Target: ribonuclease VapC, from Bacteria: MTVGGYLLDTNIVSELRRKRPEPKLLQWFEAVDDDQLYLSVLTTGEIRRGISRVKDPEKQKELSDWLEITLLPWLGSHLLSVDRHVADVWGNLCGIADRPLPTIDSLLAATAMAHHLALVTRNTSDFQFPELPIINPWDSNLR

Starting binder, a minibinder and the first reference: RSMENFVKFILSLDDDKVEEFFDAVMDILEERLSDEEYDEAEEEFKEGLEENDEEALIEFFKKYMKNFPLVLMIQLYSYLFFN

Nothing here was measured: the structures and the binding effects alike are computational predictions, and whether any of these designs really binds is unknown.

## Mutant 1: R32F/M65A

Arg32, on the binder's second helix, packed on the target's Glu30 and formed a salt bridge with it. Met65, in a binder loop, had no steady target contact. The double replacement is predicted to bind far better than the starting design, and it became the reference. Phe32 now packed on target residues Leu26, Gln27 and Glu30, while Ala65 still touched nothing steadily. The gain probably reflects the apolar ring meeting Leu26, which seems to have outweighed the lost salt bridge, though the two replacements were not separated.

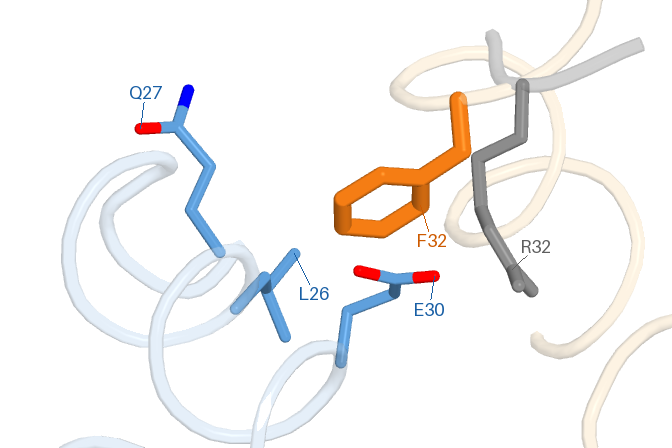
Close-up of R32F with target residues Leu26, Gln27 and Glu30; the old side chain is gray, the new one orange and the target's residues blue. Each close-up shows one of several predicted models, with close polar atoms joined by dashes; only those that persist from model to model count as bonds in the text.

## Mutant 2: K17W/M73K

Lys17, on the second helix, formed a salt bridge with the target's Glu62. Met73, on the binder's fifth helix, packed on Thr70 and Trp74. This mutant ranks better than the reference and replaced it. Trp17 found no steady partner, so the salt bridge was lost without compensation at that position. Lys73 packed on Thr70, Leu71 and Trp74, and its backbone hydrogen-bonded to Trp66. Lysine's long aliphatic chain can pack much as methionine does, which may be why the charge was tolerated. Asn5, Phe6 and Phe9 of the binder also gained contacts, so the improvement can't be pinned on one replacement.

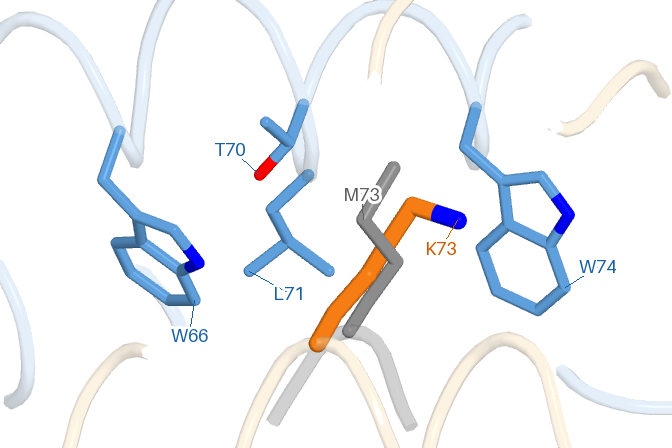
Close-up of M73K with target residues Trp66, Thr70, Leu71 and Trp74.

## Mutant 3: Y77F/S78Y

Both residues sit on the fifth helix. Tyr77 packed on the target's Arg17, Ile47, Ile51, Leu63 and Trp66; Ser78 packed on Arg17 and its side chain hydrogen-bonded to that residue's backbone. Predicted affinity falls sharply with the pair, so the reference stayed. The model could not place the mutant reliably, which leaves no contacts from which to explain the drop or to divide the blame.

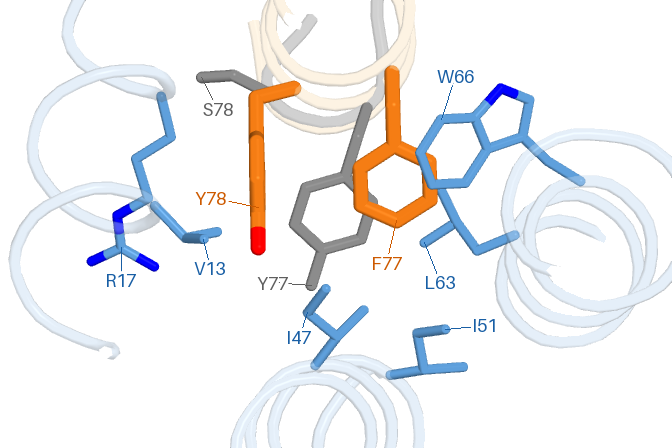
Close-up of Y77F and S78Y with target residues Val13, Arg17, Ile47, Ile51, Leu63 and Trp66.

## Mutant 4: R1S/K73H/Y77F

Arg1, at the start of the binder, packed on the target's Trp74 and His78 and hydrogen-bonded to His78 and to the backbone of Asp34. Lys73 and Tyr77 had the contacts described above. The triple replacement is expected to hurt binding, and the reference was kept. Phe77 touched the same target residues as Tyr77 had. His73 kept its neighbors and added a side-chain hydrogen bond to the backbone of Thr70. Ser1, however, had no steady contact. Serine is too short and uncharged to stand in for arginine, so position 1 is the likeliest source of the loss, though this was not isolated.

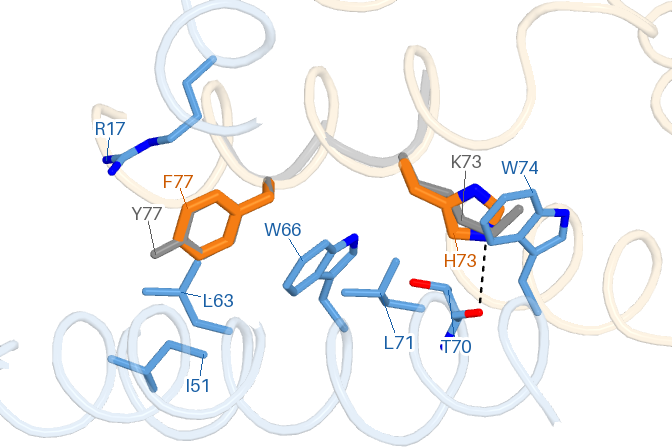
Close-up of Y77F and K73H with target residues Arg17, Ile51, Leu63, Trp66, Thr70, Leu71 and Trp74.

## Mutant 5: Y77S/L80M

Tyr77 was still packed among Arg17, Ile47, Ile51, Leu63 and Trp66 of the target. Leu80, one turn further along the fifth helix, packed on Glu62. The mutant ranks far worse and was not carried forward. Its predicted pose was too uncertain to read contacts from. Serine is small and polar, so it could not fill the space of a tyrosine ring, but the part played by L80M is unknown.

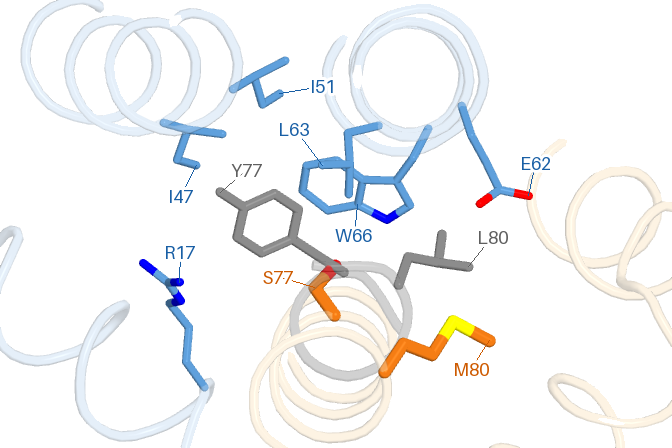
Close-up of Y77S and L80M, laid onto the earlier design's pose, with target residues Arg17, Ile47, Ile51, Glu62, Leu63 and Trp66.

## Mutant 6: F9Q/Y77M

Phe9, on the binder's first helix, packed on the target's Asp65, Trp66, Ile69 and Thr70. Tyr77 was as before. Together the replacements are computed to be strongly unfavorable, and the reference did not change. Gln9 made only slight contact with Ile69 and Thr70, and Met77 kept Ile47 and Trp66 but lost its other neighbors. Both positions gave up an aromatic ring in a largely apolar area, a plausible shared cause.

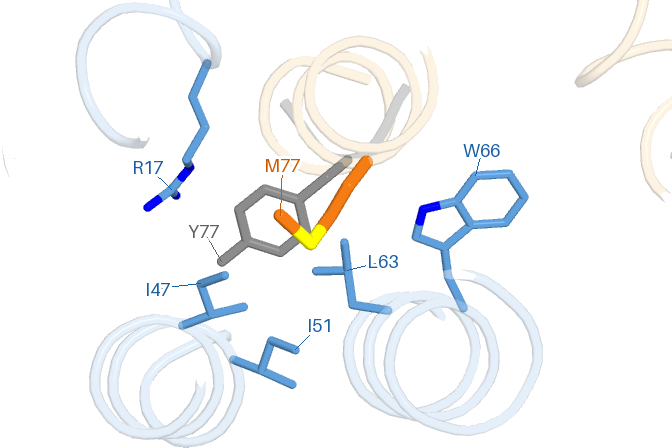
Close-up of Y77M with target residues Arg17, Ile47, Ile51, Leu63 and Trp66.

## Mutant 7: F32R/Y77F

This mutant returned position 32 to its original arginine, removing the Phe32 that packed on Leu26, Gln27 and Glu30, and again changed Tyr77 to phenylalanine. It is predicted to bind far worse, so the reference stood. No dependable pose was obtained. The result agrees with an advantage for phenylalanine at position 32, but the pairing with Y77F prevents a firm assignment.

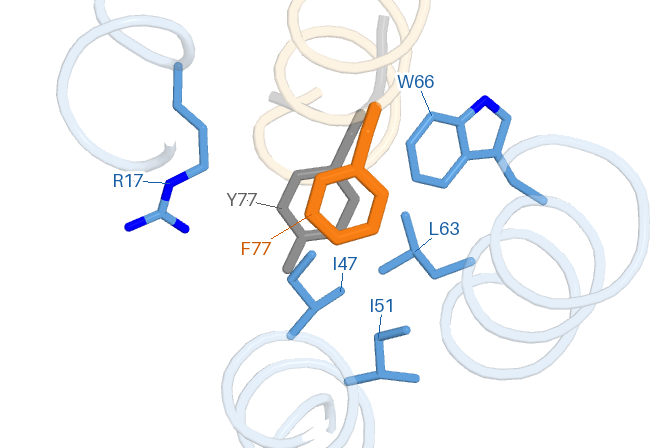
Close-up of Y77F with target residues Arg17, Ile47, Ile51, Leu63 and Trp66.

## Mutant 8: K73H/I74F/Y77F

K73H and Y77F returned, now with I74F. Ile74, on the fifth helix, packed on the target's Val13, Leu16, Arg17 and Trp66. The combination is computed to be favorable, and it became the reference. Phe74 kept those neighbors and also reached Leu39, Ile47 and Leu71. His73 held the contacts of Lys73, and Phe77 kept all of Tyr77's except Ile47. The larger ring at position 74 probably fills this apolar pocket better. Since K73H and Y77F had also appeared in mutant 4, they are not harmful in every setting.

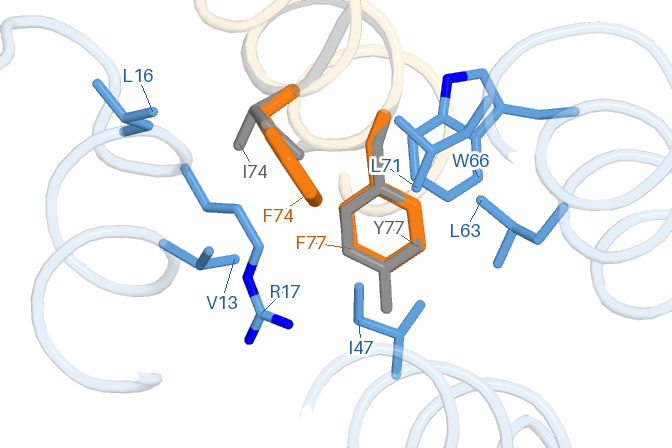
Close-up of I74F and Y77F with target residues Val13, Leu16, Arg17, Ile47, Leu63, Trp66 and Leu71.

## Mutant 9: F9Q/F77M

Phe9 packed on Asp65, Trp66 and Thr70 of the target, and Phe77 on Arg17, Ile51, Leu63 and Trp66. Predicted affinity falls with this pair, and the reference was retained. Gln9 exchanged its packing for a side-chain hydrogen bond to the backbone of Thr70. Met77 touched Arg17, Ile47 and Trp66. One hydrogen bond probably did not repay the lost aromatic packing at position 9.

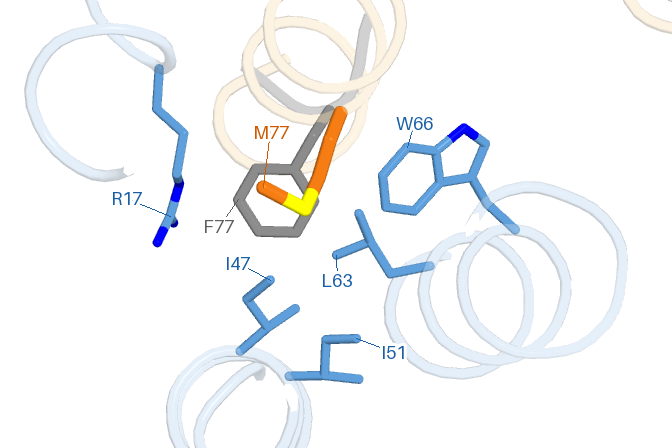
Close-up of F77M with target residues Arg17, Ile47, Ile51, Leu63 and Trp66.

## Mutant 10: E31M/S78Y/L80I

Glu31, on the second helix, hydrogen-bonded to the target's Gln27. Ser78 packed on Arg17 and hydrogen-bonded to its backbone, and Leu80 packed on Glu62, Leu63 and Trp66. The triple replacement ranks better, and it was carried forward as the reference. Met31 packed on Pro23 and Leu26, Tyr78 spread over Arg17, Arg18 and Lys19, and Ile80 kept the neighbors of Leu80. Added apolar and aromatic surface is the likely benefit, with no single replacement isolated. Binder Asp15 now lay near Glu62, a like-charge pairing that is expected to be mildly unhelpful.

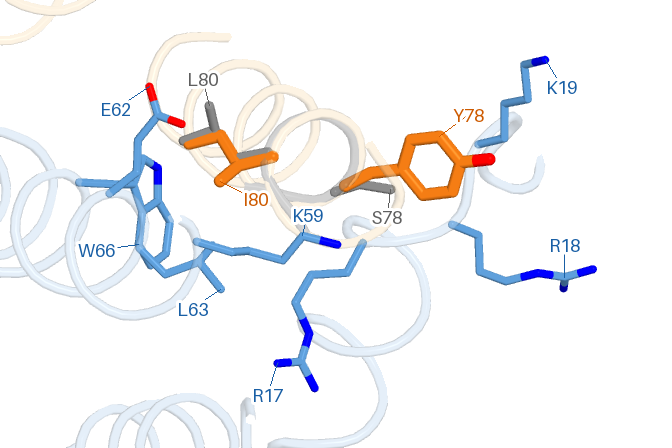
Close-up of L80I and S78Y with target residues Arg17, Arg18, Lys19, Lys59, Glu62, Leu63 and Trp66.

## Mutant 11: R1H/V71P/F74T

In this reference Arg1 also formed a salt bridge with Asp34. Val71, on the fifth helix, packed on the target's Leu16, Leu26 and Phe29, and Phe74 filled its pocket as before. The mutant is expected to hurt binding badly, and the reference stayed. Its pose was unreliable. Proline inside a helix tends to disrupt it, and threonine is much smaller than phenylalanine; either could contribute.

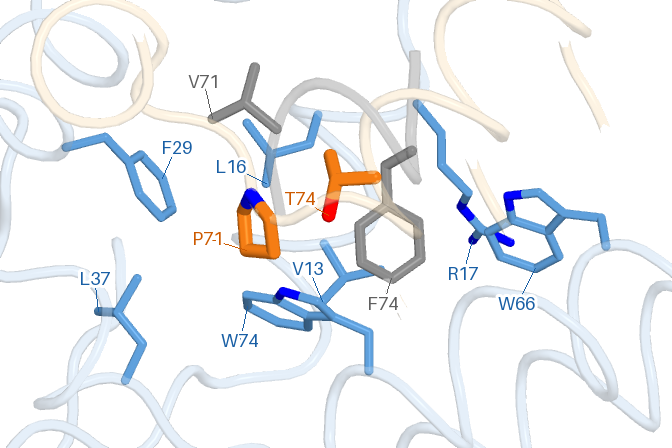
Close-up of F74T and V71P, laid onto the earlier design's pose, with target residues Val13, Leu16, Arg17, Phe29, Leu37, Trp66 and Trp74.

## Mutant 12: N5D/F74L/I80L

Asn5, on the first helix, hydrogen-bonded through its side chain to the backbone of the target's Ile69. Phe74 and Ile80 were as described. This mutant ranks far worse and was dropped. Asp5 only grazed Trp74, and Leu74 kept Val13, Leu16 and Leu71 but not Arg17, Leu39, Ile47 or Trp66. Leu80 held Glu62 and Leu63, with a new backbone hydrogen bond to Lys59. Leucine's smaller, non-aromatic side chain probably left the pocket at position 74 underfilled.

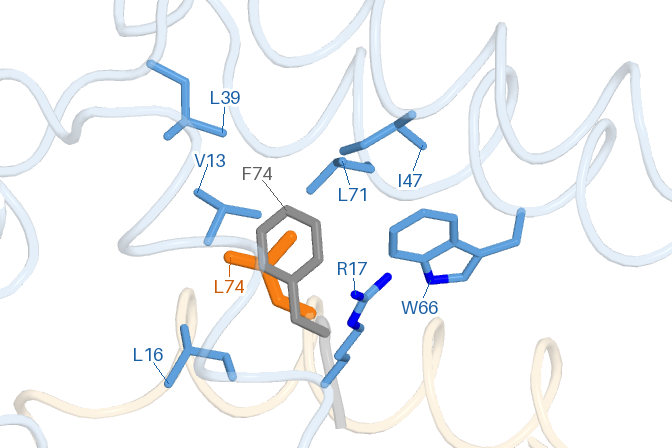
Close-up of F74L with target residues Val13, Leu16, Arg17, Leu39, Ile47, Trp66 and Leu71.

## Mutant 13: F6M/F9L/F68Y

Phe6 lay at the edge of the interface, lightly touching Thr70. Phe9 packed on Asp65, Trp66 and Thr70, and Phe68, in a loop, on Phe29 and Glu30. The three replacements are computed to be unfavorable, so the reference held. Met6 changed little. Leu9 lost Asp65. Tyr68 kept its packing and added hydrogen bonds to Glu30 and the backbone of Leu26. Those bonds evidently did not rescue the mutant, and the smaller side chain at position 9 may be part of the reason.

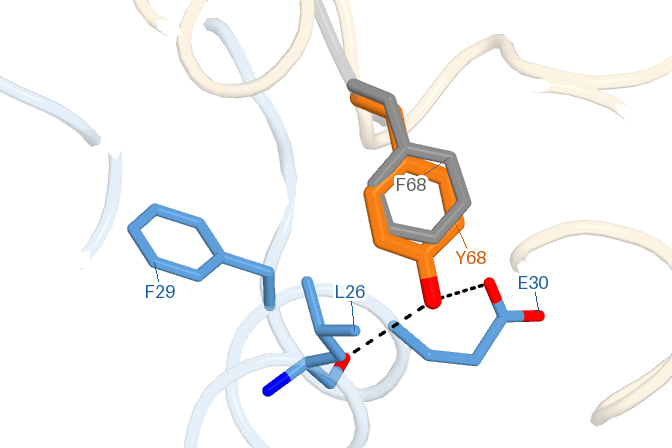
Close-up of F68Y with target residues Leu26, Phe29 and Glu30.

## Mutant 14: F32I/K66L

Phe32 packed on Leu26, Gln27 and Glu30, while Lys66, in a loop, came only loosely near Asp34. The pair is predicted to bind far worse, and the reference was unchanged. Neither Ile32 nor Leu66 had a steady target contact. Isoleucine is apolar but shorter than phenylalanine and lacks its ring, which probably explains the lost packing.

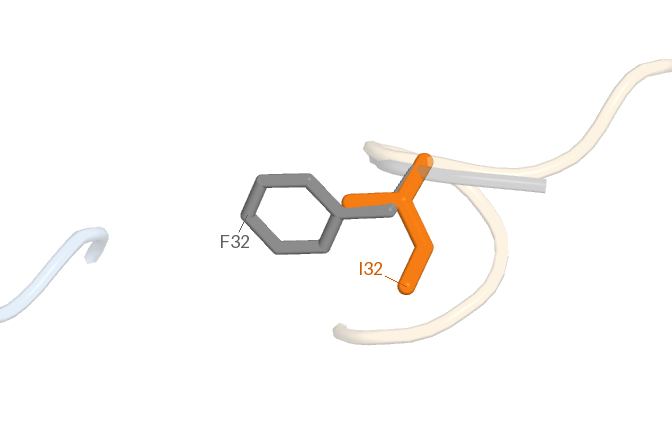
Close-up of F32I, with the old binder laid onto the new pose; no target residue is close enough to be drawn.

## Mutant 15: F77L/F81H

Phe77 packed on Arg17, Leu63 and Trp66. Phe81, near the end of the fifth helix, packed on Val54, and its backbone hydrogen-bonded to Lys59. The mutant ranks about level with the reference, which was kept. Leu77 retained Arg17 and Trp66, and His81 had only loose contact with Val54, Lys59 and Leu63. This end of the helix may be tolerant, or two opposing effects may have cancelled.

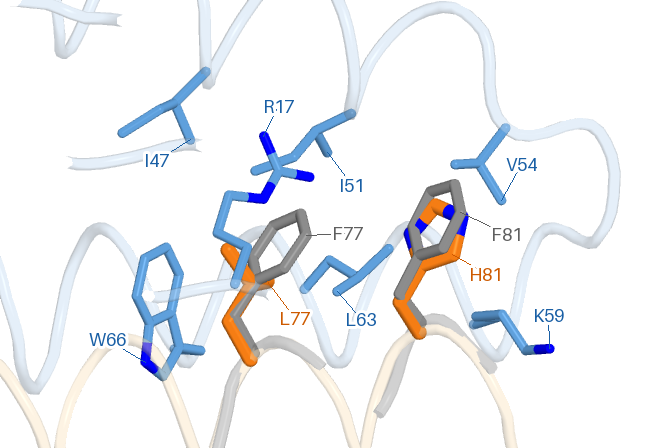
Close-up of F77L and F81H with target residues Arg17, Ile47, Ile51, Val54, Lys59, Leu63 and Trp66.

## Mutant 16: K66S/L76I

Lys66 sat loosely near Asp34, and Leu76, on the fifth helix, packed on Trp66. Predicted affinity falls, and the reference remained. Ser66 and Ile76 kept the same neighbors, although Arg1 lost its hydrogen bond to His78 and Ile80 its packing on Trp66. The contacts at the replaced positions do not explain the result.

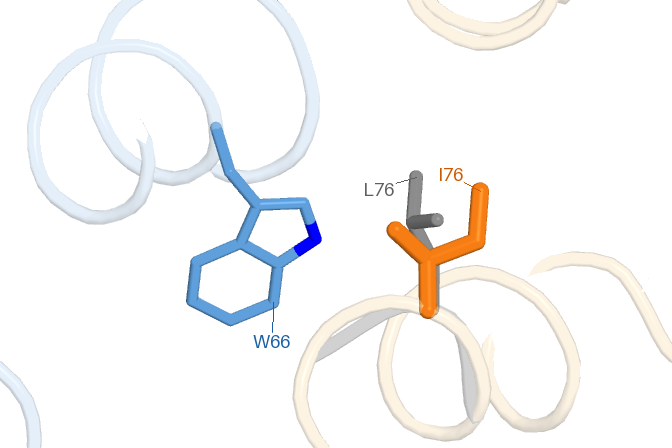
Close-up of L76I with target residue Trp66.

## Mutant 17: R1E/L70I/F74Y

Arg1 kept its salt bridge and hydrogen bonds around Asp34 and His78, Leu70 packed on Trp74, and Phe74 occupied its apolar pocket. The triple replacement is expected to hurt strongly, and it was not adopted. Glu1 had no steady contact, Ile70 reached Phe29, Leu39 and Trp74, and Tyr74 kept every neighbor but Leu39. The reversed charge at position 1, close to Asp34, is a likely cause.

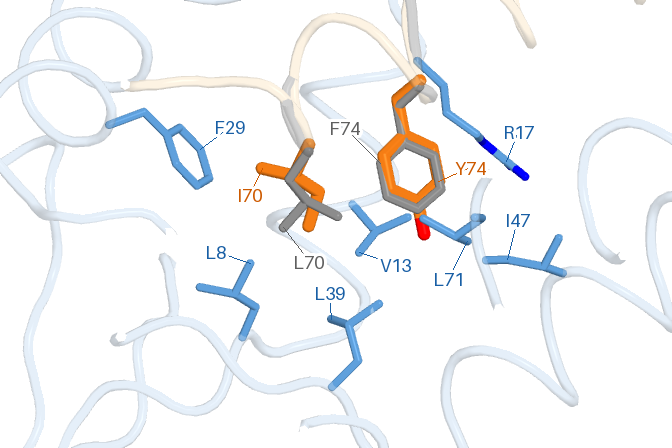
Close-up of F74Y and L70I with target residues Leu8, Val13, Arg17, Phe29, Leu39, Ile47 and Leu71.

## The best design

Mutant 10 finished as the best of the series, and it is predicted to bind far better than the starting design.

Final binder: RSMENFVKFILSLDDDWVEEFFDAVMDILEMFLSDEEYDEAEEEFKEGLEENDEEALIEFFKKYAKNFPLVLHFQLFYYIFFN

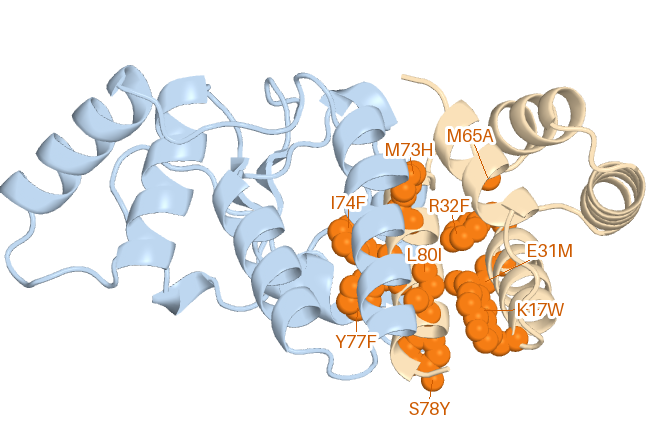
The whole final complex, with the target pale blue, the binder pale orange and the side chains that differ from the start shown as orange spheres.

## What this target wants from a binder

The predictions favor an apolar, largely aromatic face on the binder's fifth helix, framed by a few polar anchors. Position 74 is central: phenylalanine served best among Val13, Leu16, Leu39, Ile47, Trp66 and Leu71, while mutants with threonine, leucine or tyrosine there all ranked far worse, always alongside other replacements. Position 32 also favors phenylalanine, against Leu26; arginine and isoleucine did poorly. Position 9 appears to want phenylalanine too, since glutamine and leucine appeared only in weaker mutants.

Position 77 needs bulk. Tyrosine and phenylalanine both occurred in good references, leucine came out level in its one pairing, and serine or methionine accompanied losses. Tyrosine at position 78 helped in one combination and failed in another, so it depends on context.

At position 1, arginine suits acidic Asp34; serine, histidine and glutamate all came with losses. Asn5 is worth keeping for its hydrogen bond to the Ile69 backbone, though its only replacement was tested in company. Position 73 is more permissive, accepting lysine or histidine.

The patterns to avoid are small or polar side chains in the apolar pocket, acidic residues near Asp34, and proline within the fifth helix. An added hydrogen bond should not be expected to make up for lost packing. Most replacements were tested together, so these remain predicted tendencies rather than established rules.